Tuning a minibinder against TsaE

A phenylalanine, the first of an adjacent pair on a helix, gave this site on TsaE its character. With its neighbour and a nearby isoleucine it formed a hydrophobic patch edged by polar and charged residues. TsaE is a tRNA threonylcarbamoyladenosine biosynthesis protein, here from Pigmentibacter.

The target sequence: MTLKFTNDLQKFFITEQKDADSVEFSVNLENLDLITKEISLFFQAGDWLFLDGDLGSGKTTFVKNLLENWYSSEKGSSPTFSILNIFQLSNSRNNIEKIVHLDLYRIKNGNELFFLGLENEFSLKNSFCIFEWPYNIEIEEYNSFFKITGCQRPKRIFEISIELGEQNNSRLYCIKKINL

The starting design, a 70-residue minibinder: MLEAEFKDSSSKKKREIAVEIFFEIAKERPENSGNPESIKEIRKAYKKFKKLIARGDFESAIALIIAFRQ

Predicted starting complex, target first:
């Protein structure tokens, strides 16, 4: 991992300046674990992460690596067929005691969001949420969700978009802060 | 009227009708007023509505919707 990459992440995550709006980086199988580990150091309880990318982009592989970094013991009894999955962490990091993972691939209509139990599982104090296919729910549906359920809004929302790189074994990641 | 169509429907269809109508009303209501009391009323209705749906008590869910619209 280069000093430039680490410095770019620190600027992005810590500064409030608009000029640090995004960070781009190339990911492959050799550096995925290290990049995932570096990024995970900056997520905190109360954060949401949106993963945006097409089928086969590597979203699921990234999520697996992120969870393994936080969650070294078995909790992987969770089959991937559930829309909302909960991972209780053995060791808290940045106050994250629980990871809520949502795979919205099968969601057809925004009202389904109200029946996943997200408002019961997310807390600013102790949980971090990861969304795959977040834009299968329209932004206005997320806003209606907070209004109607009274669920606390996340402190920060990050989007990682994943695109195929110049070579078949590489991916271009872009992480940015977003608002709903 | 919704009431007549609702009564002749299967349980899946009853749930679908009730969910669609409730959230349509709930999503529209506070944008027109911006009233904090309106939001509290929506959240109370939402909590009751979810319990009724979870029990399969779709008749009471429709009755709640009718009262909430007022």

Every structure and binding outcome here was computed, and none was measured. Each candidate was made from the best design so far, which I call the reference, and judged against it. Residues numbered above 100 are the target's, and all the others I mention are the binder's.

The starting design engaged TsaE with its second and third helices. On helix 2, F23 lay against the target's phenylalanine pair, F114 and F115, along with N111 and I148. V19 touched F115, A26 touched I148, and K27 and P30 met the polar edge. On helix 3, Y46 lay across F114, I148 and T149, hydrogen bonding to E119 and the F114 backbone, with K50 a turn away. I42 and R43 covered the stretch from K147 to G150, and I53 rested on F115.

Binding by the first candidate, D8->G + K27->Y + R43->Q, was predicted to trail far behind that of the reference. K27 had hydrogen bonded to N111 and formed a salt bridge with E141, R43 had bonded to the K147 backbone, and D8, on helix 1, had no lasting contact. The variant found no reliable pose. Tyrosine cannot replace a salt bridge, but I could not assign the loss to one mutation.

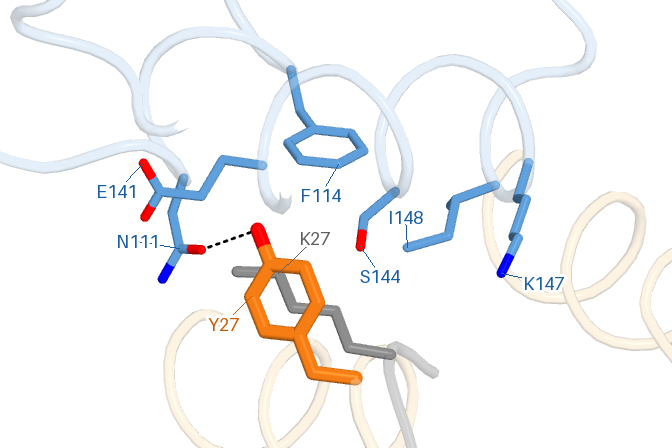
K27->Y near target N111, E141, S144 and K147, with the old side chain gray, the new one orange and target residues blue. Only one of the repeated predictions is pictured each time, with dashes for its possible hydrogen bonds; the text counts only contacts that most of the models share.

If I had to sum up the prediction for R15->Q + P30->E + R43->K, it would be far worse. R15 on helix 2 had only grazed F115, whereas P30 had rested on K147 and R43 on G150. No convincing complex emerged. Lysine preserved the positive charge at 43, so that charge was evidently not enough in this combination.

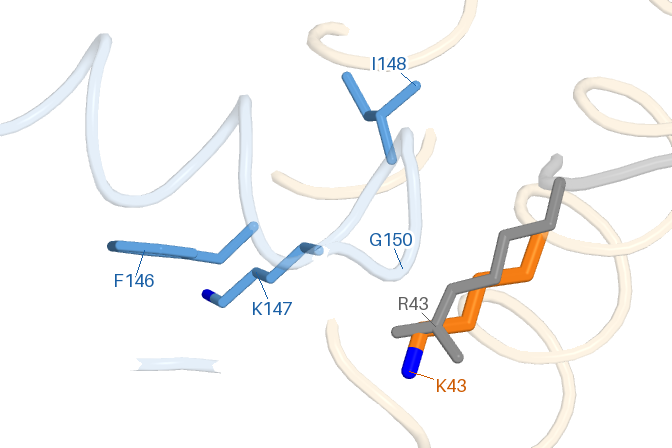
R43->K beside target F146, K147, I148 and G150.

The P30->E + R43->D + K50->D candidate was modelled to associate far less readily than the reference, and its placement was uncertain. K50 had bonded to the F114 backbone, leaned on F115 and paired with E119. An aspartate there would be too short for that job and would carry the same charge as E119, which plausibly contributed.

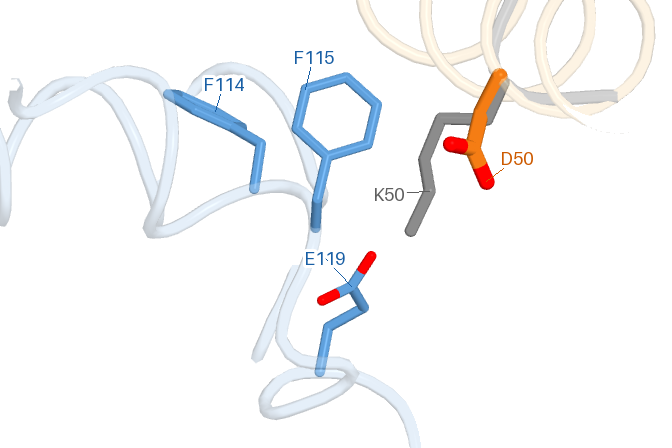
K50->D laid onto the earlier design's pose, with target F114, F115 and E119.

Predicted binding for A26->N + K50->W fell far short of the reference, with no dependable pose to inspect. Asparagine put a polar amide where a methyl group had met I148, and tryptophan gave up the lysine's salt bridge to E119 while adding a rigid ring. Either could have been costly.

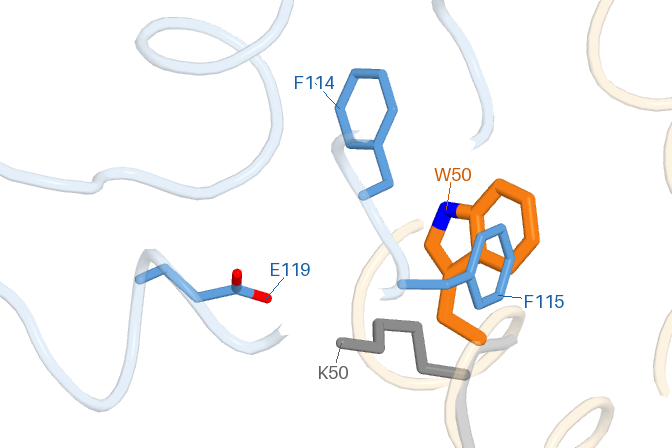
K50->W laid onto the earlier design's pose, beside target F114, F115 and E119.

In a word, the prediction for E31->N + I42->L was worse, and by a wide margin. Position 31, on helix 2, brushed K147 both before and after. The visible change was at 42, where isoleucine had packed against I148 and leucine hardly reached it. These side chains differ only in their branching, so I suspected that shape mattered here.

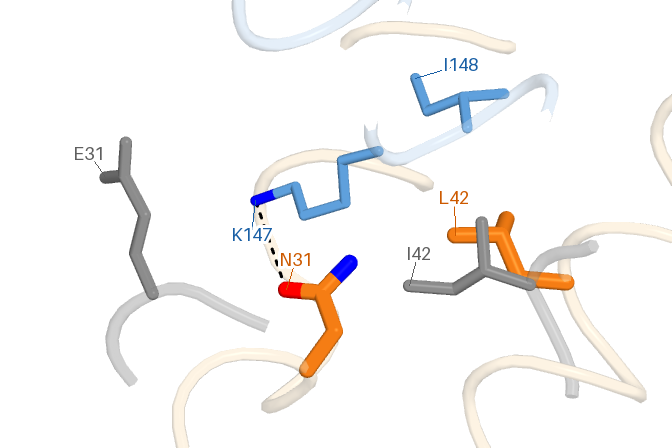
I42->L and E31->N near target K147 and I148.

The F23->I + K27->R candidate was computed to bind much less readily than the reference. I23 kept N111, F114 and I148 but lost F115. R27 dropped the lysine's bonds to N111 and E141, instead lying against E140 and hydrogen bonding to S144. K50 also lost its bond to the F114 backbone, so the hold on the phenylalanine pair seemed to loosen from both helices.

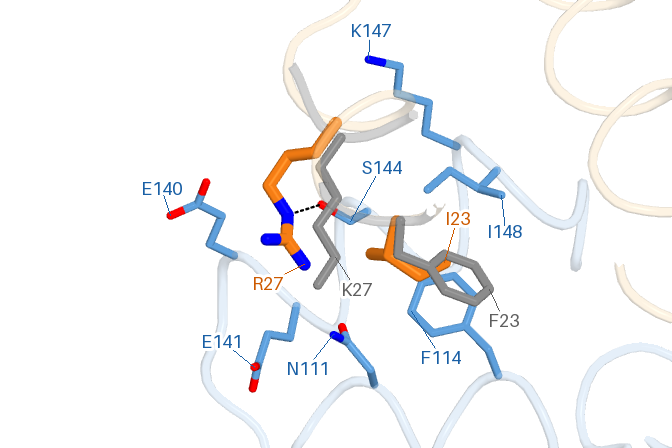
K27->R and F23->I among target N111, F114, E140, E141 and S144.

With K27->P + R43->E, predicted binding lagged far behind the reference, and no trustworthy pose was found. Proline within helix 2 would be expected to disturb the backbone, besides removing the amine that reached N111 and E141. Glutamate could not donate a hydrogen bond to the K147 backbone as arginine had.

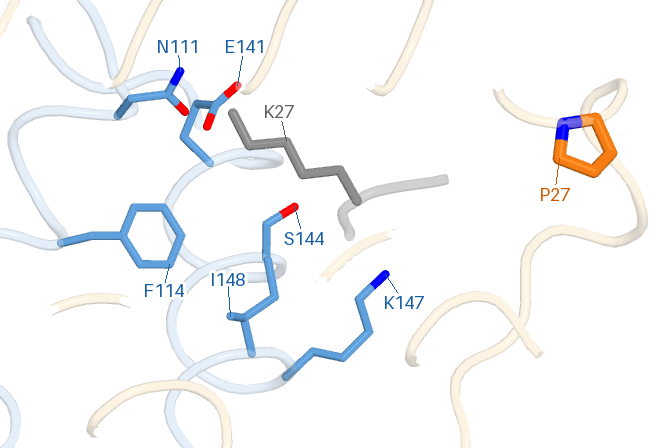
K27->P laid onto the earlier design's pose, with target N111, E141, S144 and K147.

The computed verdict on F23->Y + P30->D + Y46->W was far worse. Both central aromatics grew: position 23 gained a hydroxyl in largely hydrophobic surroundings, and position 46 traded the phenol that bonded to E119 for a bulkier indole. Being aromatic may not have been sufficient, though with P30 also changed and no credible pose, that remained an inference.

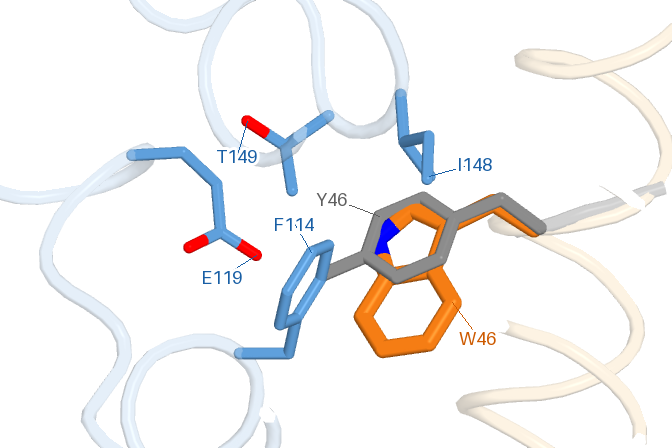
Y46->W against target F114, E119, I148 and T149.

The E20->A + A26->V + I42->V candidate was predicted to associate far less readily than the reference. Position 20, on helix 2, still only skimmed N111, and V42 still met I148. V26, although larger than alanine, nearly lost contact with I148, perhaps because a branched side chain shifted how the helix sat. A new salt bridge from R15 to E112 and new packing of R43 on I148 did not compensate.

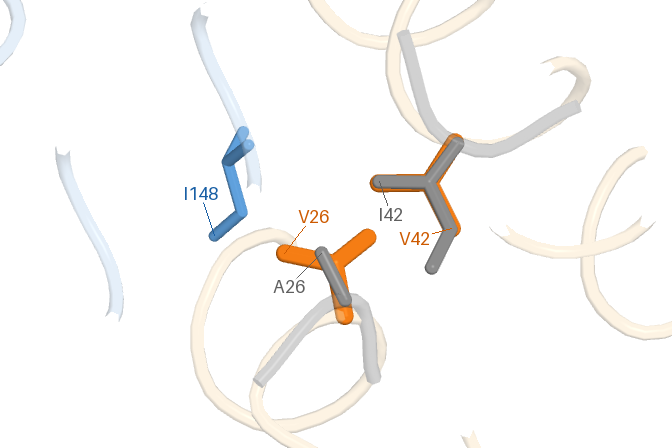
A26->V and I42->V around target I148.

Binding by G34->D + I39->E + R43->T was predicted to surpass that of the reference. Where R43 had bonded to the K147 backbone and touched G150, T43 bonded to the backbone of I148. Position 34, in a loop, made no lasting contact either way, and position 39, on helix 3, lost its faint touch on K147. A short hydroxyl side chain may hold the target's backbone at less cost in flexibility than arginine, but its effect was not isolated. All three mutations were carried forward into the new reference.

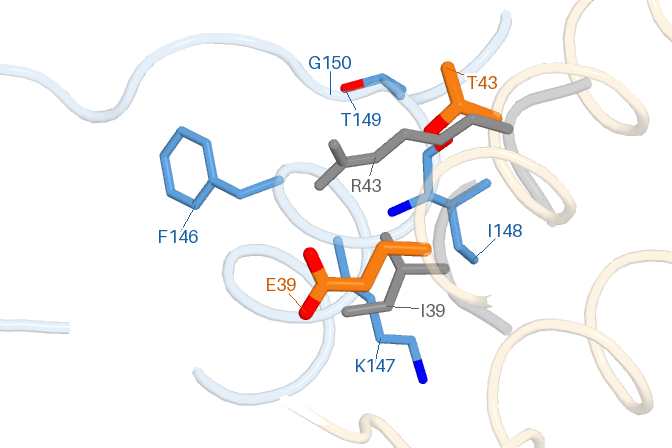
R43->T and I39->E beside target K147, I148, T149 and G150.

I would sum up the prediction for F23->D + I42->L + Y46->A as far worse. Both rings that had covered F114 and I148 were gone, one replaced by a charge, and the hydrogen bonds of Y46 went with them. The binder could not be placed with confidence, as one might expect after stripping the middle of an interface.

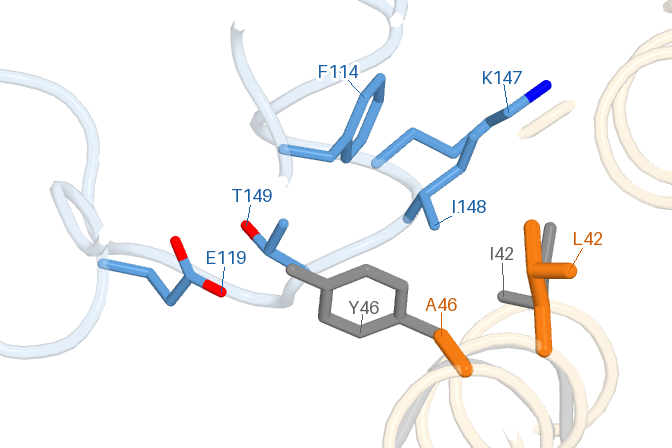
Y46->A and I42->L laid onto the earlier design's pose, with target F114, E119, I148 and T149.

The E20->H + F23->L + T43->Y candidate was modelled to engage TsaE much less readily than the reference, without settling on a pose. E20 had been marginal at N111, so I would look first to the lost ring at 23, or to the bulky tyrosine where threonine had fitted against the I148 backbone.

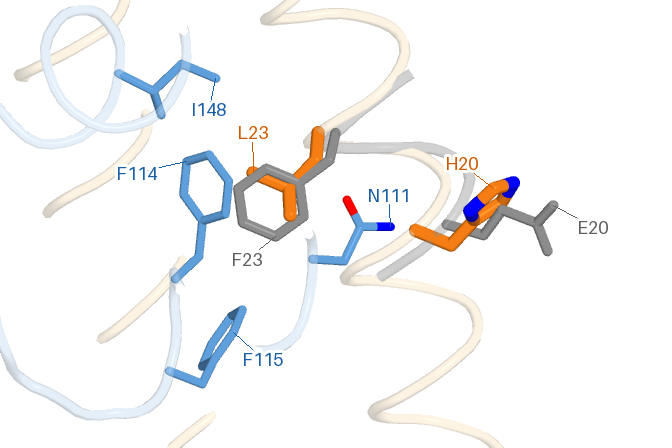
F23->L and E20->H near target N111, F114, F115 and I148.

Computed binding for K27->F + I42->L + I53->Y fell far below the reference, and the pose was again unresolved. Phenylalanine could not supply the K27 hydrogen bond to N111, leucine at 42 had earlier made poor contact with I148, and tyrosine added bulk where I53 now only grazed F115. Their shares could not be separated.

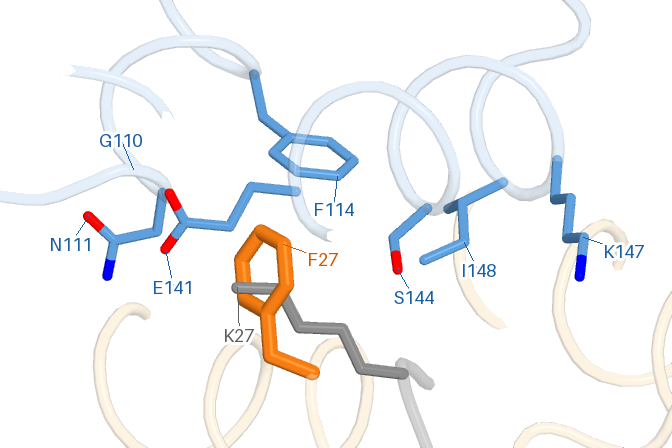
K27->F among target N111, F114, E141, S144 and K147.

For R29->Y + E31->A, the prediction in a word was worse. In the reference, the backbone of R29 on helix 2 had hydrogen bonded to K147, and E31 had packed against that lysine. Both contacts vanished, as did the backbone bonds from A26 and K27 to K147. E39 and T43 picked up contacts with K147, but apparently not enough to make up for what helix 2 had lost.

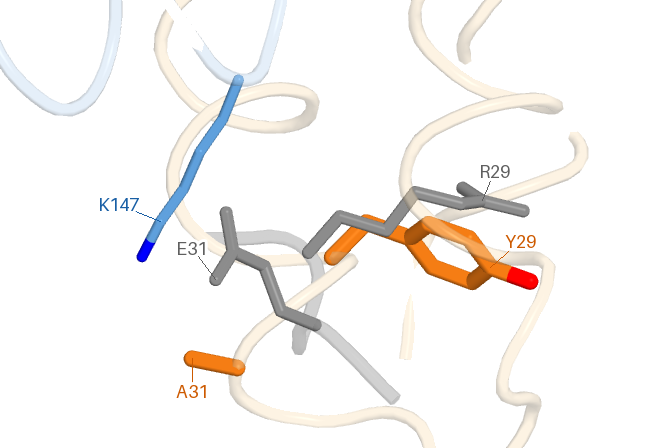
R29->Y and E31->A near target K147.

The F23->L + I42->V candidate was expected to associate far less readily than the reference. V42 kept its contact with I148, and T43 gained a bond to the K147 backbone. L23, like isoleucine before it, failed to reach F115, and K50 lost both F115 and its bond to the F114 backbone. That repeat suggested that the F23 ring helped seat the phenylalanine pair against K50.

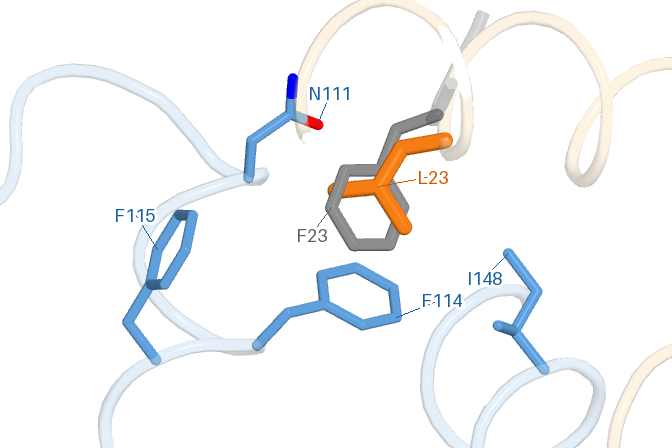
F23->L against target N111, F114, F115 and I148.

Binding by R15->K + F23->N + E31->M was predicted to trail the reference badly, with no reliable complex. The mutation at 15 was conservative and peripheral, and the one at 31 removed an acid beside K147. My main suspect was asparagine at 23, a small polar substitute for a ring lying on hydrophobic side chains.

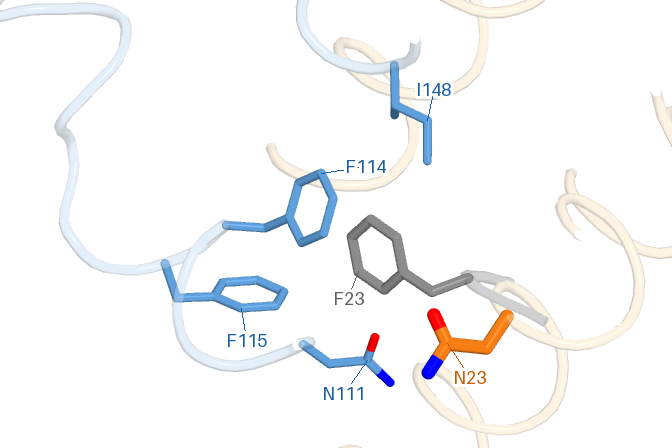
F23->N laid onto the earlier design's pose, with target N111, F114, F115 and I148.

Put briefly, E20->D + F23->L + R29->E was computed to be far worse. D20 gained a hydrogen bond to N111, but L23 again missed F115. E29 made no lasting contact, and A26, K27 and E31 lost interactions with K147. Both candidates that replaced R29 showed this release, hinting that the arginine helped organise that end of the helix.

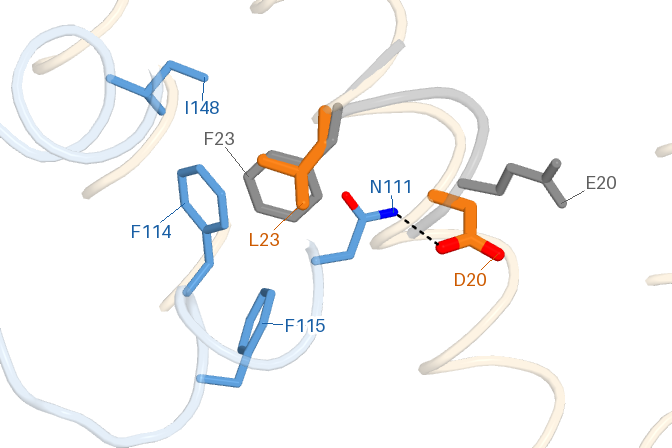
F23->L and E20->D beside target N111, F114, F115 and I148.

The P30->A + G56->N candidate was predicted to associate more readily than the reference. P30 had no persistent contact in that reference, whereas A30 packed against K147 and hydrogen bonded to it through its backbone. The backbone bonds from A26, K27 and R29 to K147 gave way, while E39 gained packing on K147 and T43 a bond to its backbone. N56, in a loop, had no steady contact, like the glycine before it. Removing proline probably let the end of helix 2 settle differently around the lysine, though I could not exclude a contribution from the loop. Both mutations were kept.

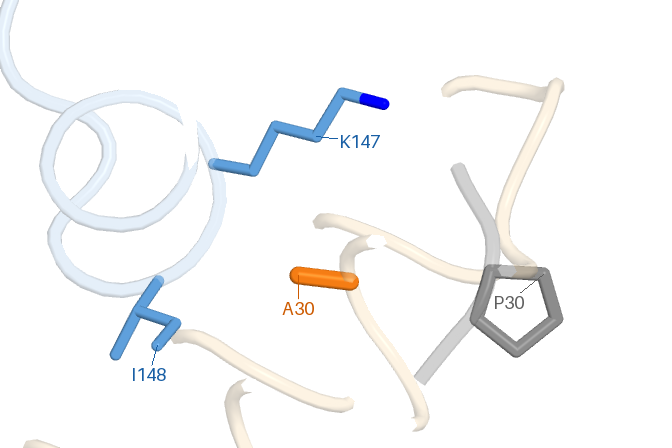
P30->A near target K147 and I148, with the old binder laid onto the new pose.

That candidate was the best overall. It carried P30->A + G34->D + I39->E + R43->T + G56->N, had a confidently modelled interface, and was predicted to bind far better than the starting design.

The final sequence: MLEAEFKDSSSKKKREIAVEIFFEIAKERAENSDNPESEKEITKAYKKFKKLIARNDFESAIALIIAFRQ

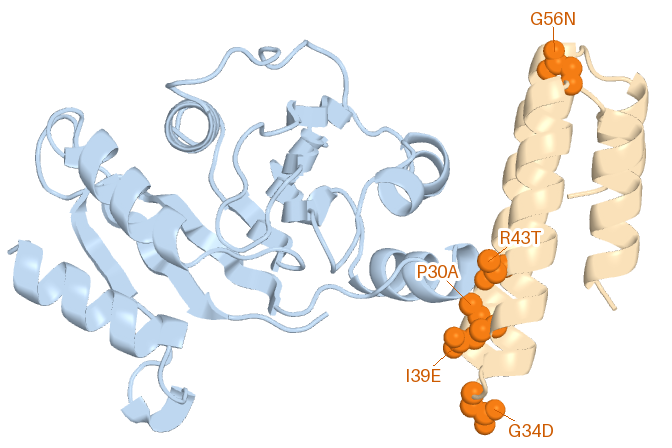
The whole final complex, with the target pale blue, the binder pale orange and side chains that differ from the start as orange spheres.

What the predictions favored on this target was a closely fitted aromatic centre. Phenylalanine at binder position 23 spanned F114 and F115, and tyrosine at 46 covered F114, I148 and T149 while bonding to E119. Around them, valine at 19 met F115, and a small alanine at 26 and an isoleucine at 42 met I148. Long, positive lysines suited the edges, with K27 reaching N111 and E141, and K50 reaching E119 and the F114 backbone, while E20 added a hydrogen bond to N111. Near K147, the favored set was alanine at 30, glutamate at 39 and a short hydrogen bond donor, threonine, at 43.

The predictions went against every candidate that replaced F23, A26, K27, R29, I42, Y46 or K50, even conservatively, and against those with an acid or a large ring at 43. Since mutations always came in groups, these were patterns more than verdicts on single residues. On that evidence I would preserve the aromatic centre and its flanking lysines, and look for predicted gains in the fit around K147 and the backbone next to it.